# Reviewing a nanobody against 6-carboxy-5,6,7,8-tetrahydropterin synthase

A tryptophan on a helix is the landmark of this site on 6-carboxy-5,6,7,8-tetrahydropterin synthase from Curtobacterium. Glutamates follow it along the helix, and a loop bearing a phenylalanine and an aspartate lies nearby. Every structure and outcome described here is computed, and none is measured.

Target sequence: MKHSLTRSFRFEAAHVLPWHRGKCSRLHGHSYRLEVTITGPLDVNGIVTDFGEIRQIVDAHVVQVLDHTYLNDRFDNPTVELVASWVFETLEPHLRGLTSVRMWETADSSVAVHR

Starting nanobody: QVQLQESGGGLVQAGGSLTLSCAVSGLIFSDYKIGWFRQAPGKEREFVAAINVKTGSTYYTDSVKGRFTISRDNAKNTVFLQMNSLKPEDTAVYYCAAGLLGVKLPFSSGESYNYWGQGTQVTVSS

Co-folded model of the target and the binder:
């Protein structure tokens, strides 16, 4: 039996999508929600991995990097899809068993990146 | 899994040539840049060359310009480093690395690469 753990994170960032025909072509910001999911067998202590360890890694490699920033300084085209892909690949070397990253730009719209 | 496998290293006389290969699997090759880095004993890892797999654009550190050529074969998901006019100071472990395109970090920065190979030894004798 495998178990999946999910932990949520939030960060604030601004971006512009110059090619966009609507309001997204002007500078604007979002409160992003990020869910990180680890899947794997239980260890000898009955857990997949420690939630504190997930927090430490995601904070250091993603949240502290993106929070309160202008995403266009880091990305050529910071759509939620491309930022989520970057998040997945940034975390994958540090989080054994990473299976998905999900990001919301709004309360009802999300993208998921899967292995 | 994403895997990068270097090959083609070895012992060569100064002035000689070697071709390194980096076979890449588990990713959509054209979404990436591929870089070569090297590390000599007791030294920090340094940038050698990189290629934008989508566009074919190439980048080189100054000490290898005119001697090394990076290229790609998209059908085989493989990047090559042709090393000509080798010098003893080129002796190092050579690593290939992959990073997503569209991130505004220099191709020469190791921080722009998330996946790394195990390395292949190149030894240039005088």
């Amino acid at each position: 039996m495998k178990h999946s753990l999910t932990r949520s994170f939030r960060f604030e960032a601004a971006h512009v999508l110059p090619w966009h025909r609507g309001k997204c072509s002007r500078l604007h910001g979002h409160s992003y929600r990020l869910e990180v999911t680890i899947t794997g067998p239980l260890d000898v202590n009955g857990i997949v991995t420690d939630f504190g360890e997930i927090r430490q890694i995601v904070d250091a490699h993603v949240v502290q990097v993106l929070d309160h920033t202008y995403l266009n300084d880091r990305f050529d085209n910071p759509t939620v899809e491309l930022v989520a892909s970057w998040v997945f690949e940034t975390l994958e070397p540090h989080l054994r068993g990473l299976t998905s990253v999900r990001m919301w730009e709004t309360a009802d719209s999300s993208v998921a990146v899967h292995r | 899994q994403v895997q990068l496998q270097e090959s083609g290293g070895g012992l060569v006389q100064a002035g000689g040539s070697l071709t390194l290969s980096c076979a890449v699997s588990g990713l959509i090759f054209s979404d990436y840049k591929i870089g070569w880095f090297r590390q000599a004993p007791g030294k920090e890892r340094e940038f050698v060359a990189a290629i934008n797999v989508k566009t074919g654009s190439t980048y080189y550190t100054d000490s290898v310009k005119g001697r090394f050529t990076i290229s790609r074969d998209n059908a085989k998901n493989t990047v090559f480093l042709q090393m000509n006019s080798l010098k003893p100071e080129d002796t190092a472990v050579y690593y290939c690395a992959a990073g997503l395109l569209g991130v505004k970090l220099p191709f020469s920065s190791g921080e722009s690469y998330n996946y790394w190979g195990q390395g292949t030894q190149v030894t240039v004798s005088s």

Residues are numbered sequentially along each chain, not by an antibody scheme. The nanobody meets the target through Tyr32 in CDR1 and several residues of CDR3. Each design makes one substitution in the current lead, initially the starting nanobody.

## Isoleucine in place of Lys104

The binder's Lys104, in CDR3, lies along target residues Asp73 to Asp76. It hydrogen-bonds to the backbone of Asn72 and pairs backbone to backbone with Arg74. With isoleucine here, predicted binding is far weaker, and the lead stands. No reliable pose emerges, perhaps because a short, branched hydrocarbon cannot replace lysine's reach and terminal amine.

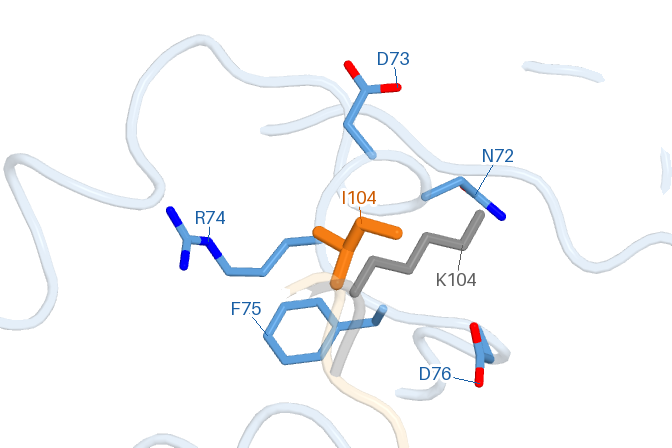
Isoleucine (orange) in place of Lys104 (gray), overlaid on the earlier pose, with target residues Asn72 to Asp76 in blue. Dashes in these pictures mark polar contacts in a single prediction; the text follows the consensus of the predictions, so the two can differ.

## Glutamine in place of Tyr115

In CDR3, Tyr115 rests against the target's Glu89 and hydrogen-bonds to Glu92. The glutamine design is predicted to bind about as well and is not adopted. Glutamine only grazes Glu89, Glu92 and Pro93, so the tyrosine's contacts seem dispensable in this lead.

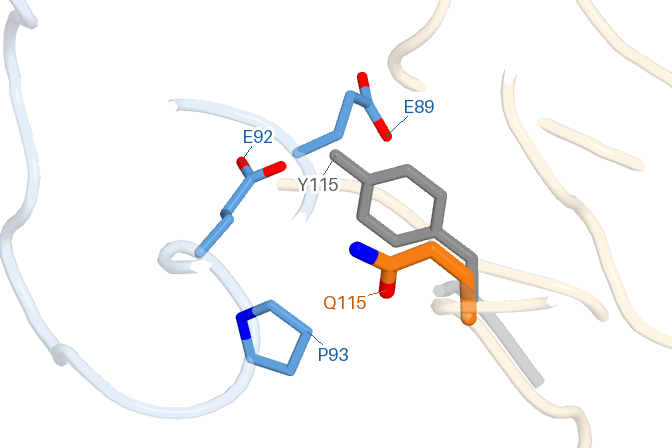
Glutamine in place of Tyr115, with target Glu89, Glu92 and Pro93.

## Methionine in place of Lys104

Methionine offers an unbranched chain where the binder's lysine follows target residues Asn72 to Asp76. The substitution is computed to be very unfavorable and is dropped. Again the pose is uncertain, suggesting that flexibility without the amine is insufficient.

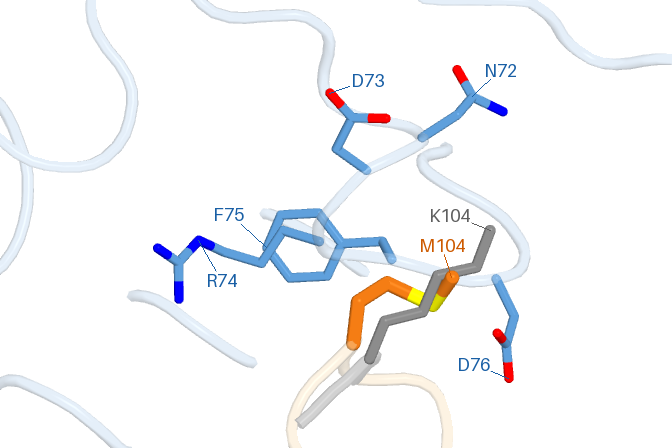
Methionine in place of Lys104, overlaid on the earlier pose beside target Asn72 to Asp76.

## Phenylalanine in place of Leu100

Leu100 of CDR3 sits against Ser85, Trp86 and Glu89 on the target helix. Phenylalanine is expected to hurt binding badly, so leucine stays. The complex cannot be modelled with confidence, and the ring may be too bulky for this spot.

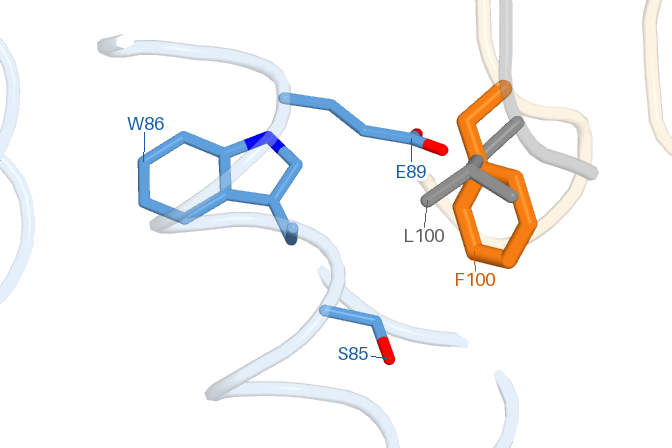
Phenylalanine in place of Leu100, with target Ser85, Trp86 and Glu89.

## Leucine in place of Tyr32

The binder's Tyr32 leans on the target's Glu89 and hydrogen-bonds to it. Leucine leaves predicted binding essentially unchanged, and the lead is retained. It makes no lasting target contact, while the backbone of binder Gly26 gains a hydrogen bond to target Arg115. Either that compensates, or the tyrosine contributes little.

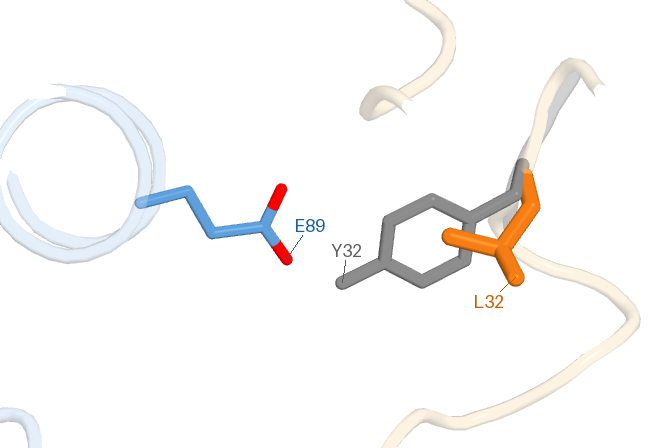
Leucine in place of Tyr32, with target Glu89.

## Phenylalanine in place of Leu105

Leu105 in CDR3 just brushes the target's Arg74. With phenylalanine, the nanobody is predicted to bind worse, and the substitution is set aside. The ring does settle against Arg74, so the contacts do not explain the loss.

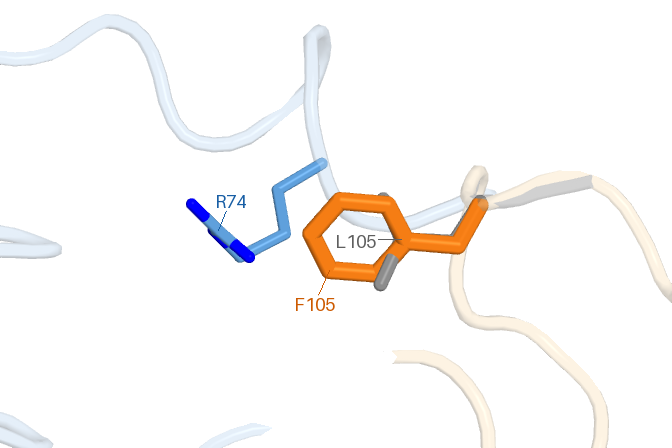
Phenylalanine in place of Leu105, with target Arg74.

## Tyrosine in place of Gly102

Gly102 in CDR3 has no side chain and forms a backbone hydrogen bond with the backbone of target Asp76. Tyrosine makes predicted binding stronger, and this design becomes the current lead.

The backbone bond survives, while the ring lies against the target's Phe75 and Leu82 and the hydroxyl hydrogen-bonds to the backbone of Leu82 and Trp86. Binder Val103 also gains contact with Trp86. Tyrosine probably fills a hydrophobic space between loop and helix and anchors its polar tip there.

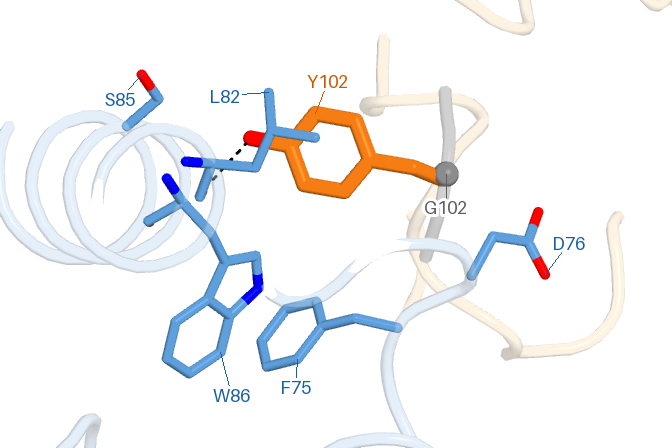
Tyrosine in place of Gly102, with target Phe75, Asp76, Leu82 and Trp86.

## Phenylalanine in place of Tyr102

This substitution removes only the hydroxyl that links the binder's new tyrosine to the backbone of target Leu82 and Trp86. It is computed to be unfavorable, and tyrosine stays. Phenylalanine touches Phe75, Asp76, Leu82 and Trp86 and keeps the backbone pairing with Asp76, which points to the missing hydroxyl bonds as the cost.

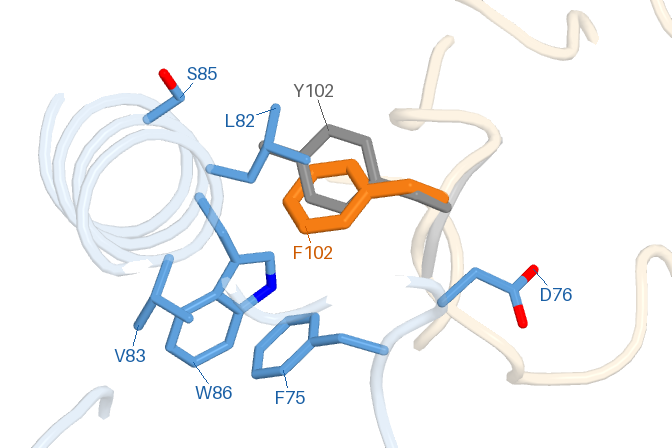
Phenylalanine in place of Tyr102, with target Phe75, Asp76, Leu82 and Trp86.

## Glutamine in place of Asn114

Asn114 of CDR3 rests on the target's Glu89, and glutamine lengthens it by a methylene. Predicted binding is much stronger, making this the current lead.

Gln114 reaches Thr90 as well as Glu89. Elsewhere, binder Glu111 forms a salt bridge with target Arg74, and binder Val103 loses its contact with Trp86. The gain may reflect both the longer reach and a small resettling of CDR3.

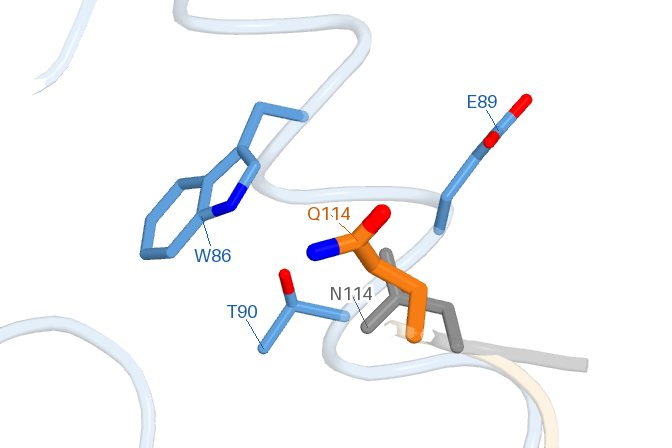
Glutamine in place of Asn114, with target Trp86, Glu89 and Thr90.

## Glutamate in place of Tyr102

The binder's Tyr102 nestles against target Phe75 and Leu82 and bonds to the helix backbone. The glutamate design is predicted to bind far worse and is discarded. It has no dependable pose, plausibly because a carboxylate suits neither hydrophobic neighbors nor backbone carbonyls.

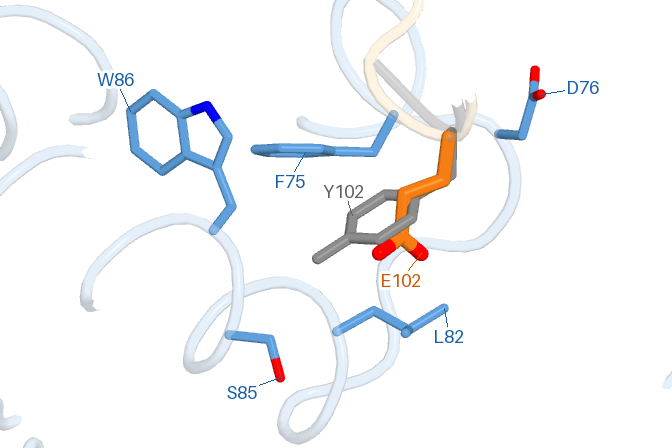
Glutamate in place of Tyr102, overlaid on the earlier pose with target Phe75, Asp76, Leu82 and Trp86.

## Phenylalanine in place of Tyr102, alongside Gln114

The hydroxyl bonded to the backbone of target Leu82 and Trp86 is now removed from the lead carrying Gln114. Predicted binding is much weaker, and the lead holds. The ring still meets Phe75, Leu82 and Trp86, and the Asp76 backbone bond persists, again implicating the hydroxyl.

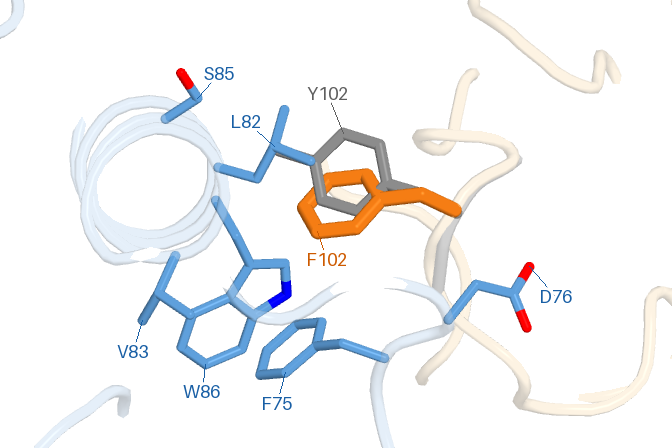
Phenylalanine in place of Tyr102, with target Phe75, Asp76, Leu82 and Trp86.

## Serine in place of Leu101

Leu101 in CDR3 makes only glancing contact with the target's Asp76. Serine is expected to hurt binding and is not kept. It has no consistent target contact, but so small a change explains little. Leucine may help shape the binder's loop.

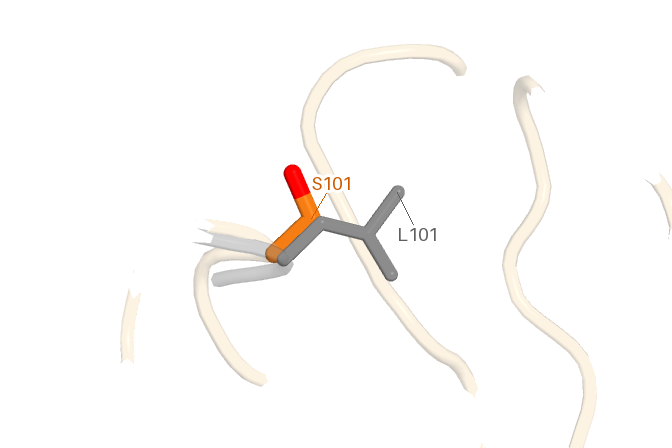
Serine in place of Leu101, with no target residue close enough to draw.

## Phenylalanine in place of Tyr115

In the current lead, binder Tyr115 lies against the target's Glu89, Glu92 and Pro93 and hydrogen-bonds to Glu92 and Arg115. Phenylalanine is computed to be strongly unfavorable, so tyrosine remains. The packing is preserved but the hydrogen bonds vanish, suggesting that the hydroxyl matters here. Glutamine may have been tolerated because it is polar, or because tyrosine was less engaged in the starting design.

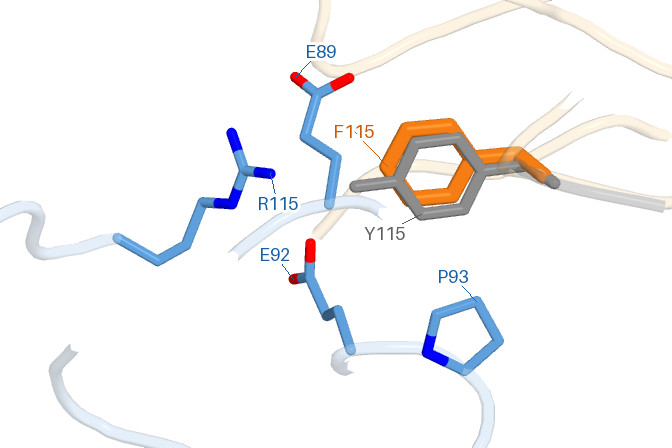
Phenylalanine in place of Tyr115, with target Glu89, Glu92, Pro93 and Arg115.

## Arginine in place of Lys104

Arginine keeps the positive charge of binder Lys104, which bonds to the backbone of target Asn72 and Arg74 and runs along Arg74, Phe75 and Asp76. The design is predicted to bind much worse and goes no further. No trustworthy pose is found. Taken with isoleucine and methionine, this suggests a need for both lysine's slender shape and its compact amine.

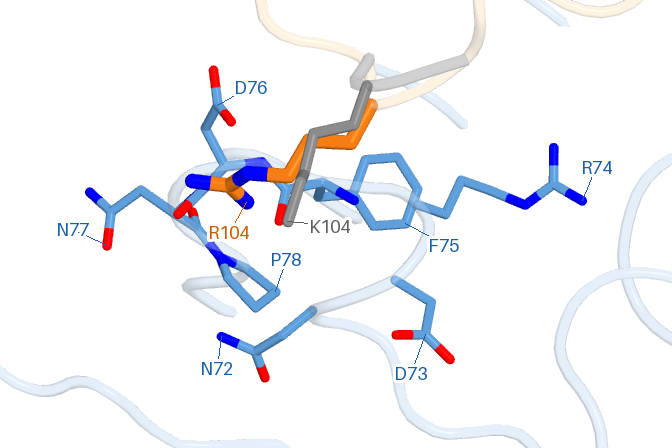
Arginine in place of Lys104, overlaid on the earlier pose with target Asn72 to Pro78.

## Alanine in place of Tyr115

Alanine removes the binder's ring, which covers target Glu89, Glu92 and Pro93, along with the hydroxyl bonded to Glu92 and Arg115. Predicted binding is far weaker, leaving the lead unchanged. Alanine scarcely reaches Pro93, and a new contact between binder Gln114 and target Trp86 apparently cannot make up for the lost packing and polar bonds.

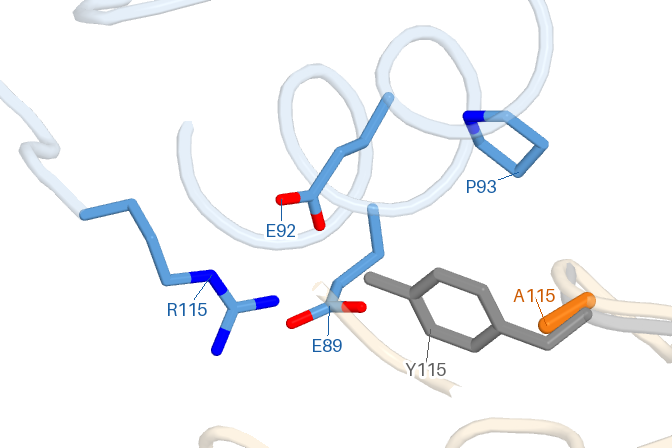
Alanine in place of Tyr115, with target Glu89, Glu92, Pro93 and Arg115.

## Tryptophan in place of Leu100

The binder's Leu100 now rests on target Trp86 and Glu89. Tryptophan is expected to hurt binding severely and is rejected. As with phenylalanine, the pose is unresolved, consistent with too little room for an aromatic ring.

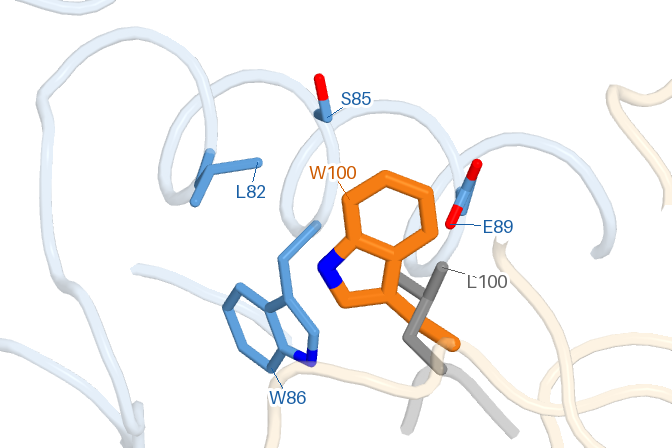
Tryptophan in place of Leu100, with target Leu82, Ser85, Trp86 and Glu89.

## Aspartate in place of Val103

Val103 of CDR3 sits against the target's Phe75. With aspartate, the design is predicted to bind far worse, and valine is retained. The model gives no convincing pose, probably because a charge pressed against an aromatic face loses water without gaining a partner.

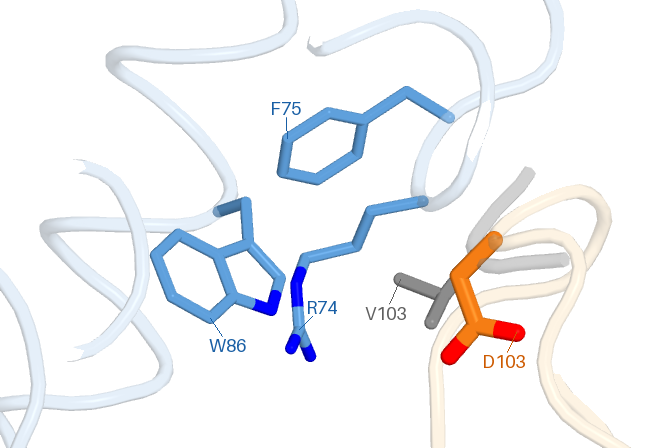
Aspartate in place of Val103, overlaid on the earlier pose with target Arg74, Phe75 and Trp86.

## Arginine in place of Tyr32

Binder Tyr32 still touches and hydrogen-bonds to the target's Glu89. Arginine is computed to be favorable, and this design becomes the current lead. Arg32 forms a salt bridge with Glu89, and binder Val103 regains contact with Trp86. Since leucine made little difference, the benefit likely comes from pairing opposite charges, which neither neutral residue can do.

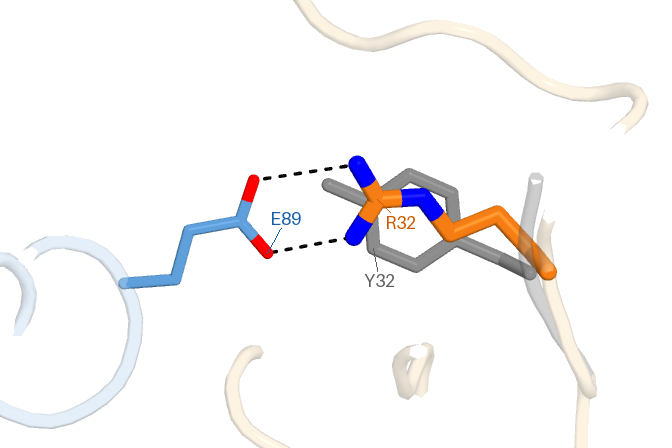
Arginine in place of Tyr32, with target Glu89.

## What the target asks of a binder

The best design carries Arg32, Tyr102 and Gln114. It is predicted to bind far better than the starting nanobody, with a confidently modelled interface.

Final nanobody: QVQLQESGGGLVQAGGSLTLSCAVSGLIFSDRKIGWFRQAPGKEREFVAAINVKTGSTYYTDSVKGRFTISRDNAKNTVFLQMNSLKPEDTAVYYCAAGLLYVKLPFSSGESYQYWGQGTQVTVSS

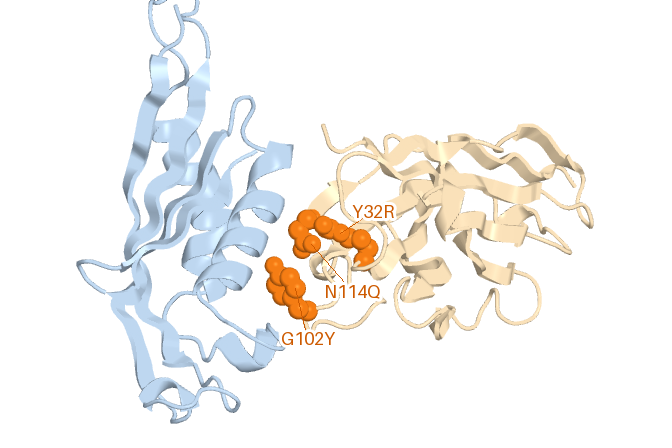
The final complex, with the target in pale blue, the binder in pale orange and side chains that differ from the start as orange spheres.

Around the target's Phe75, Leu82 and Trp86, the predictions favor hydrophobic packing with a well-placed hydroxyl. That means tyrosine at binder position 102, bonded to the helix backbone, and valine at 103. Along target Asn72 to Asp76, they favor backbone pairing from binder positions 102 and 104, with lysine preferred at 104 over every alternative tried.

Around the target's Glu89, they favor a positive partner at binder position 32, leucine at 100 and the reach of glutamine at 114. In that setting, tyrosine at 115 supplies a ring for target Pro93 and a hydroxyl for Glu92.

The predictions argue against acidic residues at binder positions 102 and 103, aromatic bulk at 100, and loss of the hydroxyl at 102 or 115. They also favor leaving the binder's Leu101 and Leu105 alone, even though these hardly touch the target.